Stepwise variants of a nanobody against a bacterial gamma-glutamylcyclotransferase

The target was a gamma-glutamylcyclotransferase from an unclassified Erythrobacter, and the sequence used may represent one domain of the protein. Enzymes of this family release 5-oxoproline from gamma-glutamyl compounds. The binder was a nanobody of 118 residues. All structures and outcomes were computed, not measured: each shift in binding reflects how a structure prediction model scored that variant's interface. Whether any of these designs binds in reality is unknown. Residues are numbered sequentially along each chain, not by an antibody scheme.

Target sequence: MRLFLYGVLLGDIAQGAARRLADKIDDGFPAVATGRLYVVEDAEGPFPAFVPDPAAGPVRGMVHEVEPQVMATIDIFERAGEDYDRRSIPLYAPDGTAIPAGAYCWRGPVEGLERIEHGDFARWLDESGRRPYGA

The site on the target combined strands, loops and a helix. One part was largely nonpolar, formed by P30, A31, V32, P58, Y92, A93 and P94, with A55, A56 and G57 in a nearby loop. Another part was charged, with R60, R115 and R123 lying among the acids D12, E117, D120 and D126.

Starting binder sequence: QVQLQESGGGLVQAGGSLRLSCAASGTIDNSNIAGWYRQAPGKEREFVATIITPTVIVYADSVKGRFTISRDNAKNTVYLQMNSLKPEDTAVYYCAVEDISNPFPEYWGQGTQVTVSS

A model of the two together, with the target as the first chain:
């Protein structure tokens, strides 16, 4: 199953429990979605909230092929059905190909959350000097 | 390393038109995502328009139908045609060029001021 990751499970970002889970998936390939990306503050560090939106700019991430057992573990880590819904969305690969993949879509409120206008959580961490959730 | 230079801003009356240009110092092509963002005084930078692929172009709802993004790869230039301008469009406009394969696209221009008077 194809999975789009844009946040704390990215291989260049993942720490702690996220790192152990990220090590169970392939290297993947870069892609973008269209939508809005927000920062959620947590006691264990910031993590991103993605809201798909065909009238918004690019959100950068990676696409992975994920085995069913690993997918179930990722769903638990992401609190699927509570904080996020995993939905199929269109992604765009570097060659211009549209690729459907699962993505964790934020279910919570976005009022008062900082928006990452450029759509790149890894870049936001570098710009802000923050350490990601679970670090 | 690519440098970006925006131009074409200025003062225009409501209902008027402007064409912004973004010249890149290096080669850009269809593998690059090109976009425009804007920032009004005291506000956060907001998305305006992006060319993701030659056939996938995204506009913010606030500009859809009035603004057109385009690119000329032979000239290494990205354009924003702005028609039916409103006072709410007053902002500094920034060009951005990204490579999907590069996780940290670093290329922003210095911005060009657009002021729309009523």
């Amino acid at each position: 199953m194809r999975l789009f990751l844009y946040g704390v499970l990215l291989g260049d970002i993942a720490q702690g429990a996220a790192r152990r889970l990220a090590d169970k998936i392939d290297d993947g390939f870069p892609a973008v979605a269209t939508g809005r990306l927000y920062v959620v503050e947590d006691a264990e560090g910031p993590f991103p909230a993605f809201v798909p939106d065909p009238a918004a700019g690019p959100v950068r991430g990676m696409v992975h092929e994920v085995e069913p057992q690993v997918m179930a573990t990722i769903d638990i880590f992401e609190r699927a059905g509570e904080d996020y819904d995993r939905r199929s969305i269109p992604l765009y690969a570097p060659d211009g190909t549209a690729i459907p993949a699962g993505a964790y879509c934020w279910r919570g409120p976005v009022e008062g959350l900082e928006r990452i206008e450029h759509g790149d959580f890894a870049r936001w961490l570098d710009e802000s000097g923050r350490r990601p959730y679970g670090a | 390393q690519v440098q970006l230079q925006e131009s074409g801003g200025g003062l225009v009356q409501a209902g008027g038109s402007l064409r912004l240009s973004c010249a890149a110092s290096g080669t850009i092509d269809n593998s690059n995502i090109a976009g425009w963002y804007r920032q009004a005084p005291g506000k956060e930078r907001e998305f305006v328009a992006t060319i993701i692929t030659p056939t996938v172009i995204v506009y913010a709802d606030s500009v859809k139908g009035r603004f057109t993004i385009s690119r000329d790869n032979a000239k290494n230039t990205v354009y924003l045609q702005m028609n039916s301008l409103k006072p709410e469009d007053t902002a500094v406009y920034y060009c951005a060029v990204e490579d999907i394969s590069n996780p940290f696209p670093e290329y922003w221009g210095q911005g060009t001021q657009v002021t729309v008077s009523s």

In the starting model, binder residues I33 (CDR1) and T50, I52, T53, V56 and V58 (CDR2) packed against the target, as did F47 of the framework. In CDR3, I100 packed on P30, A31 and P94 of the target, E98 formed a salt bridge with R60, and F104 packed on R123. The backbones of D99, I100 and N102 hydrogen-bonded to R60, and that of P105 to R123. This was the first working design.

The first variant carried P105Y, near the end of CDR3, where the proline's backbone hydrogen-bonded to target R123. Introduced into the binder, P105Y gave a predicted affinity that was compromised, and the working design was kept. The model no longer placed the interface with confidence. Tyrosine lacks proline's rigid ring, so the loop may have lost a shape that suited the site.

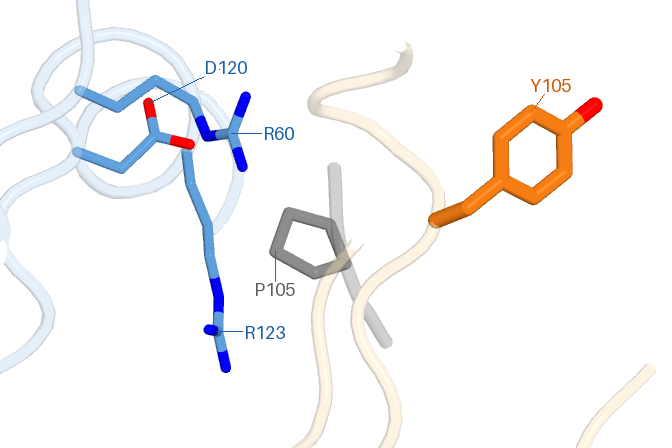
Close-up of P105Y near target residues R60, D120 and R123, with the old side chain in gray, the new one in orange and the target in blue. Here and below, any dashes link polar atoms that lie close in one sampled model; some don't hold up in repeat predictions, and the text doesn't count them.

The next variant carried P103Y, also in CDR3. P103 made only slight contact with target residues R60 and D120. When P103Y was introduced, the modelled complex with the target was weaker, and proline was retained. No reliable placement emerged for the variant, and the contacts did not explain the loss.

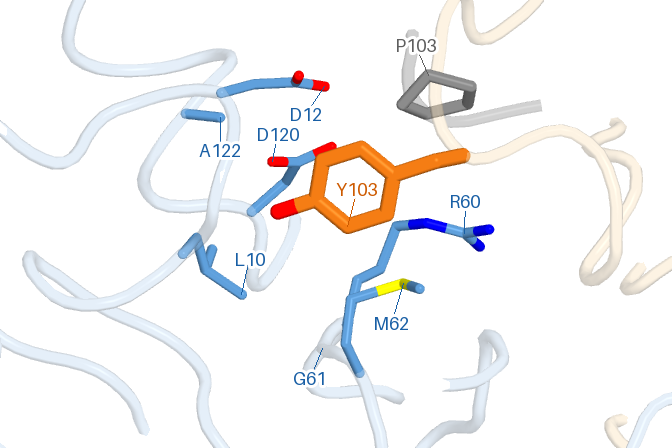
Close-up of P103Y near target residues L10, D12, R60, G61, M62, D120 and A122.

S31D altered CDR1, where the small serine lay at the margin of the interface and only grazed target P94. The S31D variant showed reduced predicted binding to the target, so S31 stayed. The pose was again uncertain. A charged side chain probably gained little beside a nonpolar proline.

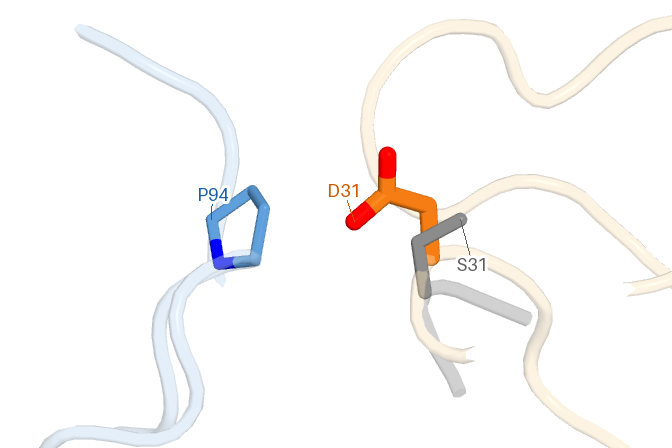
Close-up of S31D beside target residue P94.

The same serine, with the same slight contact to P94, was then changed by S31Q to a longer, uncharged side chain. S31Q was predicted to be a worse binder and was not carried forward. The model gave no dependable interface. Since aspartate and glutamine both failed to improve on serine, a small side chain may suit this position better than a larger polar one.

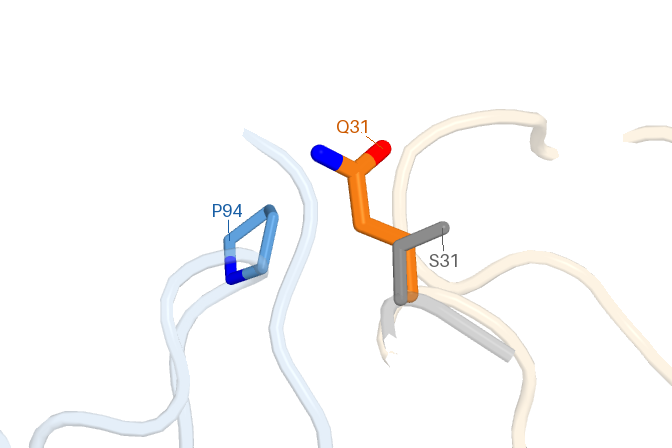
Close-up of S31Q beside target residue P94.

D99G removed an acidic side chain from CDR3. D99 met the target through its backbone, which hydrogen-bonded to R60. Following D99G, the binder was predicted to bind the target more weakly, and the aspartate was kept. Confidence in the pose was lost. Glycine is more flexible and carries no charge, and either property may have mattered, although the contacts did not separate them.

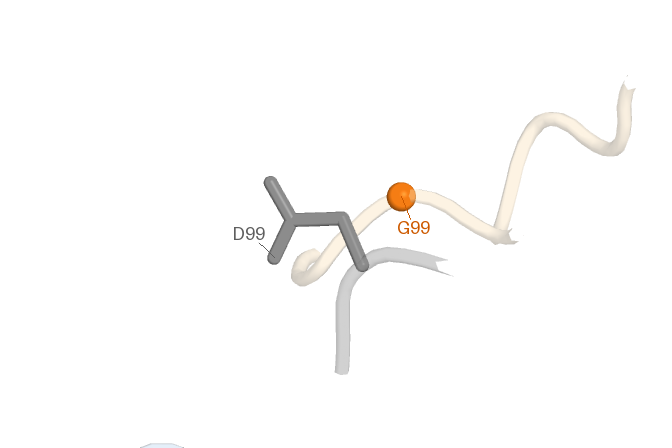
Close-up of D99G, with no target residue close enough to be drawn.

E106F replaced an acid at the end of CDR3 with a large aromatic residue. E106 had no steady contact with the target. Introduced into the binder, E106F gave a predicted affinity that was improved, and the change was carried forward. F106 packed on target residues H118 and R123, and its backbone hydrogen-bonded to R123, while the earlier bond from the backbone of P105 was lost. The likely gain was an aromatic surface against H118 and R123.

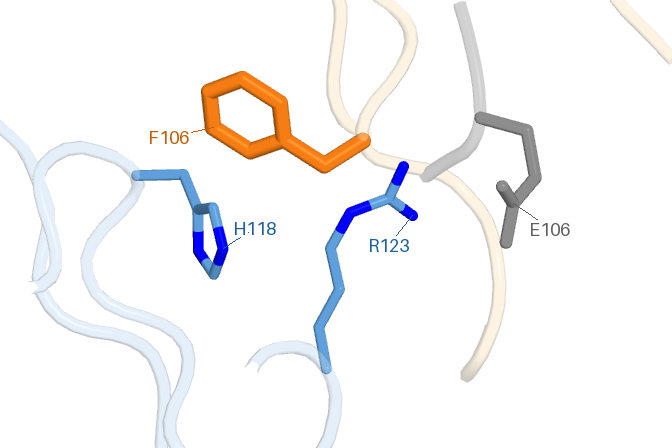
Close-up of E106F against target residues H118 and R123.

T53A shortened a CDR2 side chain that packed on target G96. When T53A was introduced, the modelled complex with the target was tighter, and A53 entered the working design. The alanine itself only skimmed D95 and G96, but elsewhere binder R45 now packed on E117 and F104 on R123. A smaller residue may have allowed a better overall fit, though this is an inference from contacts at a distance.

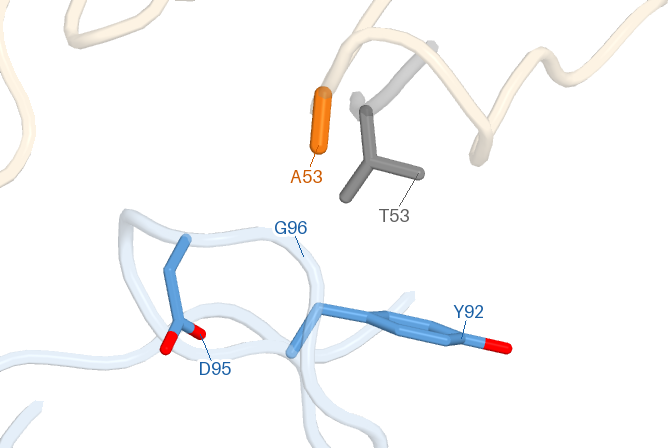
Close-up of T53A near target residues Y92, D95 and G96.

I33N placed a polar amide in CDR1, where I33 packed on target residues V32 and P58. The I33N variant showed greatly reduced predicted binding to the target, and I33 was retained. The interface could not be placed with confidence. Asparagine is a poor substitute for isoleucine against two nonpolar residues, which probably accounts for much of the loss.

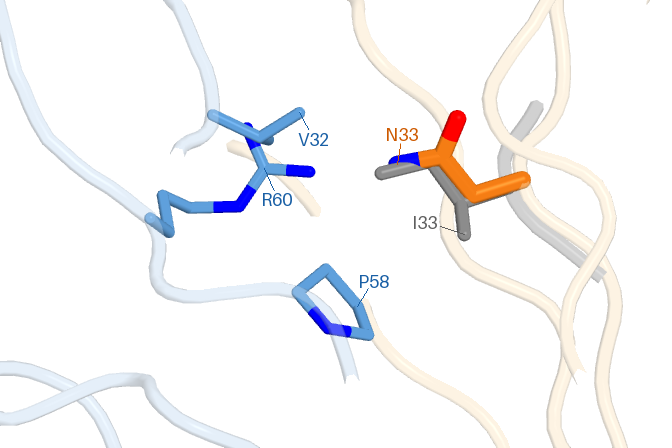
Close-up of I33N near target residues V32, P58 and R60.

A53V returned to CDR2 position 53, where the alanine lay lightly against target residues D95 and G96. A53V was predicted to be a much worse binder, and alanine was kept. V53 packed on G96, and binder V58 gained packing on A56, so the visible contacts did not explain the result. Threonine and valine are both larger than alanine, however, and both fared worse, which suggests that bulk was unwelcome here.

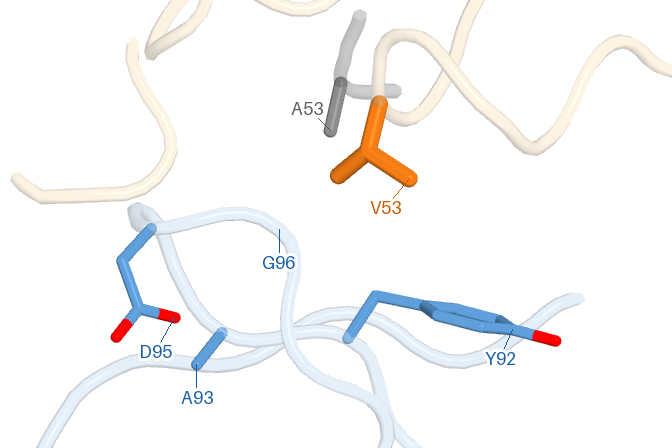
Close-up of A53V near target residues Y92, A93, D95 and G96.

D99L tested a large nonpolar side chain at the CDR3 position whose backbone hydrogen-bonded to target R60. Following D99L, the binder was predicted to bind the target much more weakly, and D99 remained. The pose was not reliable. Glycine and leucine both removed the negative charge near R60, so that charge may have helped, although the model showed only a backbone bond.

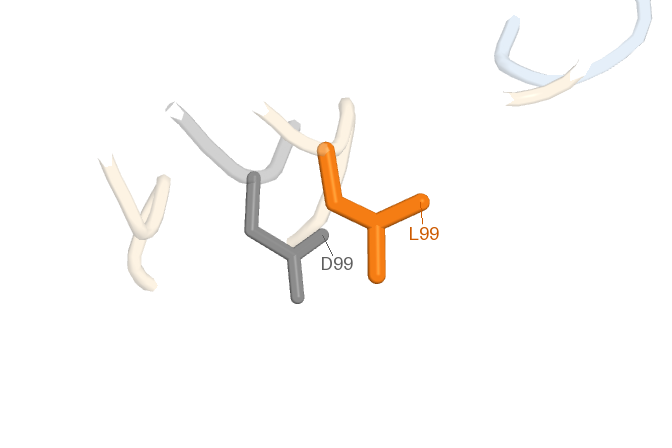
Close-up of D99L, with no target residue close enough to be drawn.

S101P introduced a proline into the middle of CDR3, where S101 made light contact with target residues P30, R60 and P94. Introduced into the binder, S101P gave a predicted affinity that was severely compromised, and the serine was kept. The variant had no trustworthy placement. Proline restricts the backbone, and the loop may not have tolerated this.

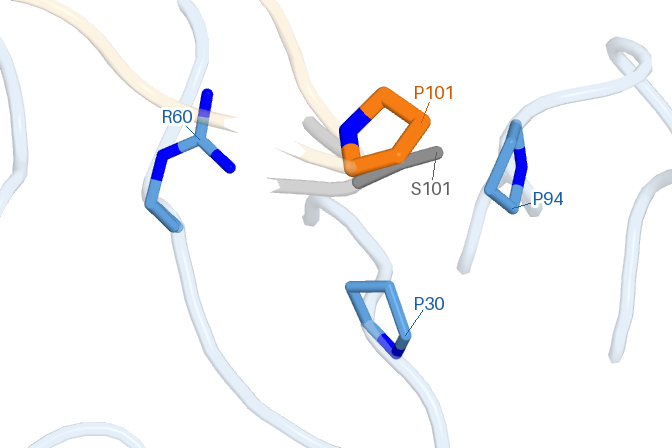
Close-up of S101P near target residues P30, R60 and P94.

I100P changed the neighbouring residue, which packed on P30, A31, V32 and P94 of the target and hydrogen-bonded to R60 through its backbone. When I100P was introduced, the modelled complex with the target was far weaker, and I100 was retained. The predicted interface lost its certainty. Proline offers a smaller nonpolar surface than isoleucine and constrains the loop, and either effect could have contributed.

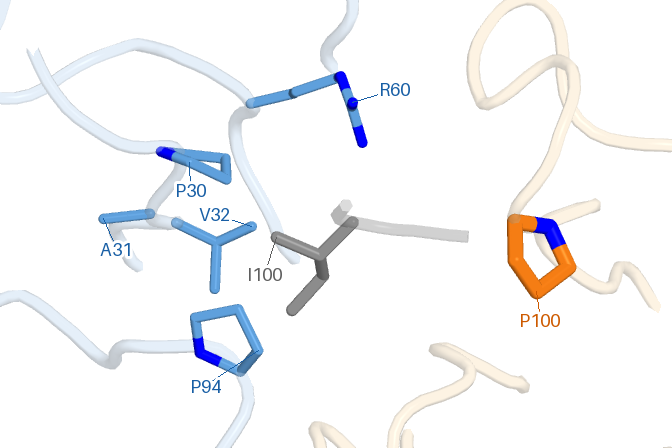
Close-up of I100P, laid onto the earlier design's pose, near target residues P30, A31, V32, R60 and P94.

I100F kept position 100 nonpolar but made it aromatic, in place of the isoleucine that packed on P30, A31, V32 and P94 and bonded to R60 through its backbone. The I100F variant showed improved predicted binding to the target, and F100 was carried forward. The phenylalanine packed on A31, V32, A93 and P94, and binder V56 gained packing on G96, while I33 lost its packing on V32 and P58. A broad aromatic side chain probably suited this nonpolar patch.

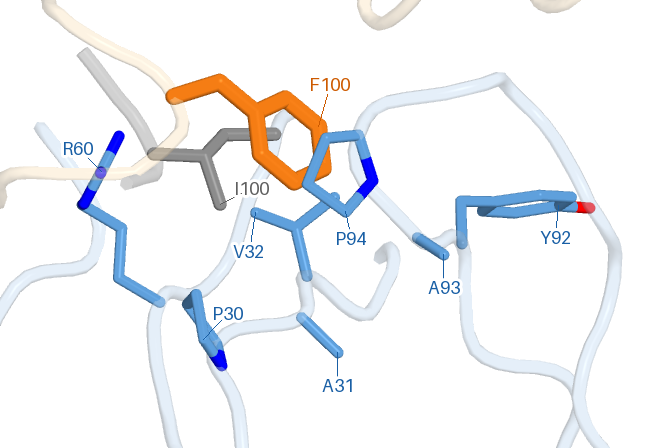
Close-up of I100F near target residues P30, A31, V32, R60, Y92, A93 and P94.

F106E restored the original acid at position 106, where F106 packed on target residues H118 and R123. F106E was predicted to be a much worse binder, and F106 stayed. The glutamate formed a salt bridge with R123 and still packed on it, but contact with H118 was gone. The aromatic surface was apparently worth more here than the added charge pair.

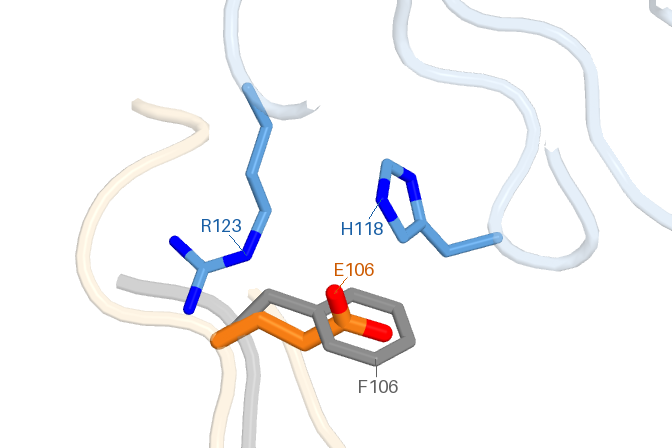
Close-up of F106E near target residues H118 and R123.

P103R brought a long, positively charged side chain to CDR3 position 103, where the proline now had no steady contact with the target. Following P103R, the binder was predicted to bind the target more strongly, and R103 joined the working design. It formed salt bridges with D12 and D120, packed on R60, D120, A122 and R123, and hydrogen-bonded to R123 through its backbone. Its positive charge probably suited the two acids.

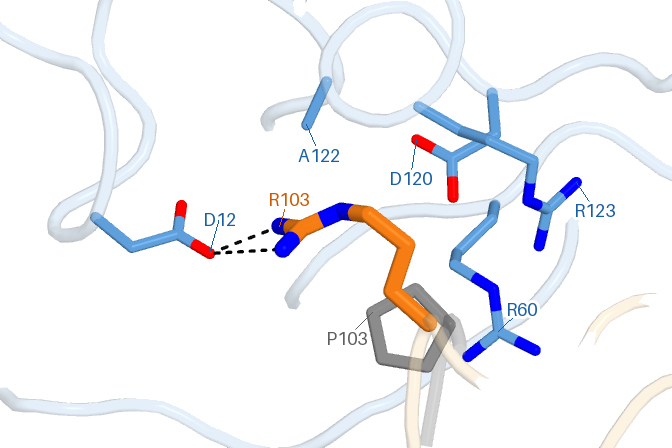
Close-up of P103R near target residues D12, R60, D120, A122 and R123.

R103L then removed that charge, and with it the partner of D12 and D120, while keeping a sizeable nonpolar side chain. Introduced into the binder, R103L gave a predicted affinity that was severely compromised, and arginine was retained. L103 had no steady contact with the target. Leucine cannot pair with the acids, which fits the loss.

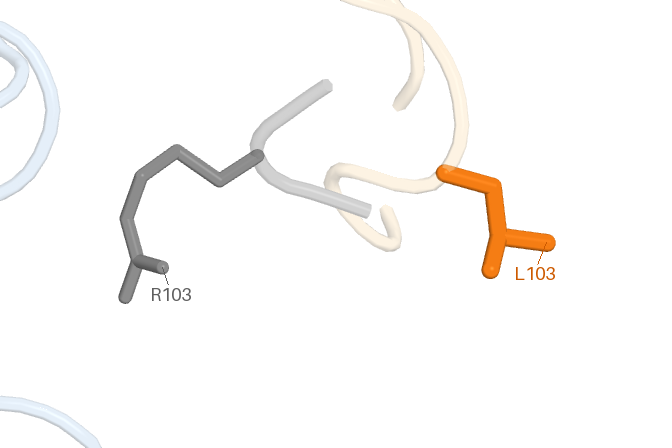
Close-up of R103L, with the old binder laid onto the new pose and no target residue close enough to be drawn.

N102L changed the residue beside R103, an asparagine that made only marginal contact with target R60. When N102L was introduced, the modelled complex with the target was weaker, and N102 was kept. L102 packed on L10, R60 and M62, but R103 exchanged its salt bridge with D120 for one with D126, and binder E98 lost its salt bridge with R123. The new nonpolar packing probably did not repay this disturbance of the charged contacts.

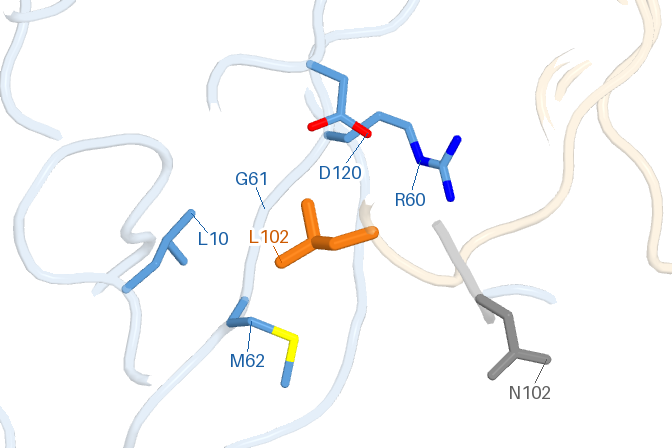
Close-up of N102L, with the old binder laid onto the new pose, near target residues L10, R60, G61, M62 and D120.

V58E put an acid at a CDR2 position where the valine packed on target A55. The V58E variant showed strongly reduced predicted binding to the target, and V58 was retained. E58 merely brushed T34 and P54. Elsewhere, E98 lost its salt bridge with R123 and came close to the like-charged D120, and R103 lost its packing on D120 and its backbone bond to R123. A charged side chain was probably a poor match for the small nonpolar residues here.

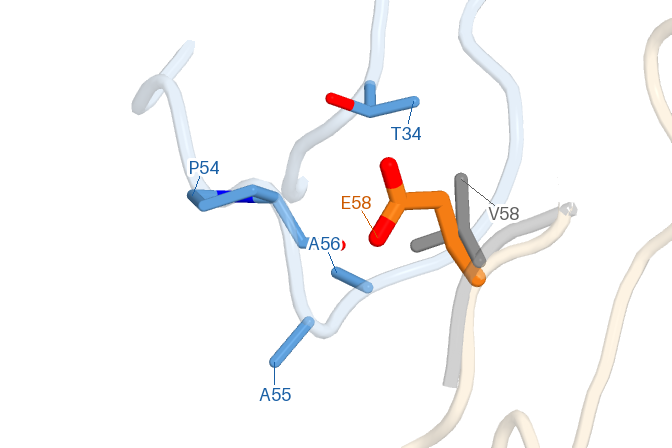
Close-up of V58E near target residues T34, P54, A55 and A56.

The best design therefore carried E106F, T53A, I100F and P103R, and was predicted to bind far more strongly than the starting binder.

Final binder sequence: QVQLQESGGGLVQAGGSLRLSCAASGTIDNSNIAGWYRQAPGKEREFVATIIAPTVIVYADSVKGRFTISRDNAKNTVYLQMNSLKPEDTAVYYCAVEDFSNRFPFYWGQGTQVTVSS

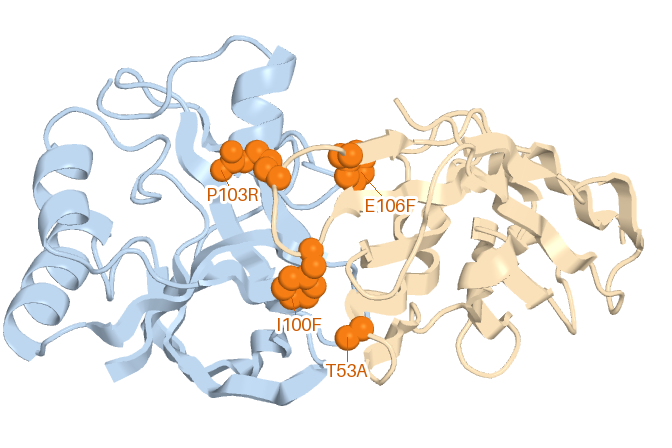
The whole final complex, with the target in pale blue, the binder in pale orange and the side chains that differ from the start as orange spheres.

Taken together, the predictions favor a binder that meets the two parts of this site with different chemistry. Against the nonpolar surface, position 100 favored a broad aromatic residue, with phenylalanine ahead of isoleucine and proline far behind. V58 was preferred to an acid beside A55. I33 was preferred to asparagine, though that was tested before F100 displaced its contacts. In the charged region, position 103 favored arginine, which can reach D12 and D120; proline and leucine both fell short of it, and tyrosine had already fallen short of proline. E98 supported this region in the final model through salt bridges with R60 and R123. Position 106 favored an aromatic side chain against H118 and R123, and glutamate was inferior even when it paired with R123.

Other positions called for restraint. Position 53 favored alanine over threonine or valine, and S31 was better left small. D99 was best kept, although the reason is uncertain. The predictions also advise against placing proline at 100 or 101, replacing P105 with tyrosine, or adding nonpolar bulk at 102, where new packing came with disrupted salt bridges. More contacts did not always mean a better prediction, so a change is best judged by its effect on the whole interface.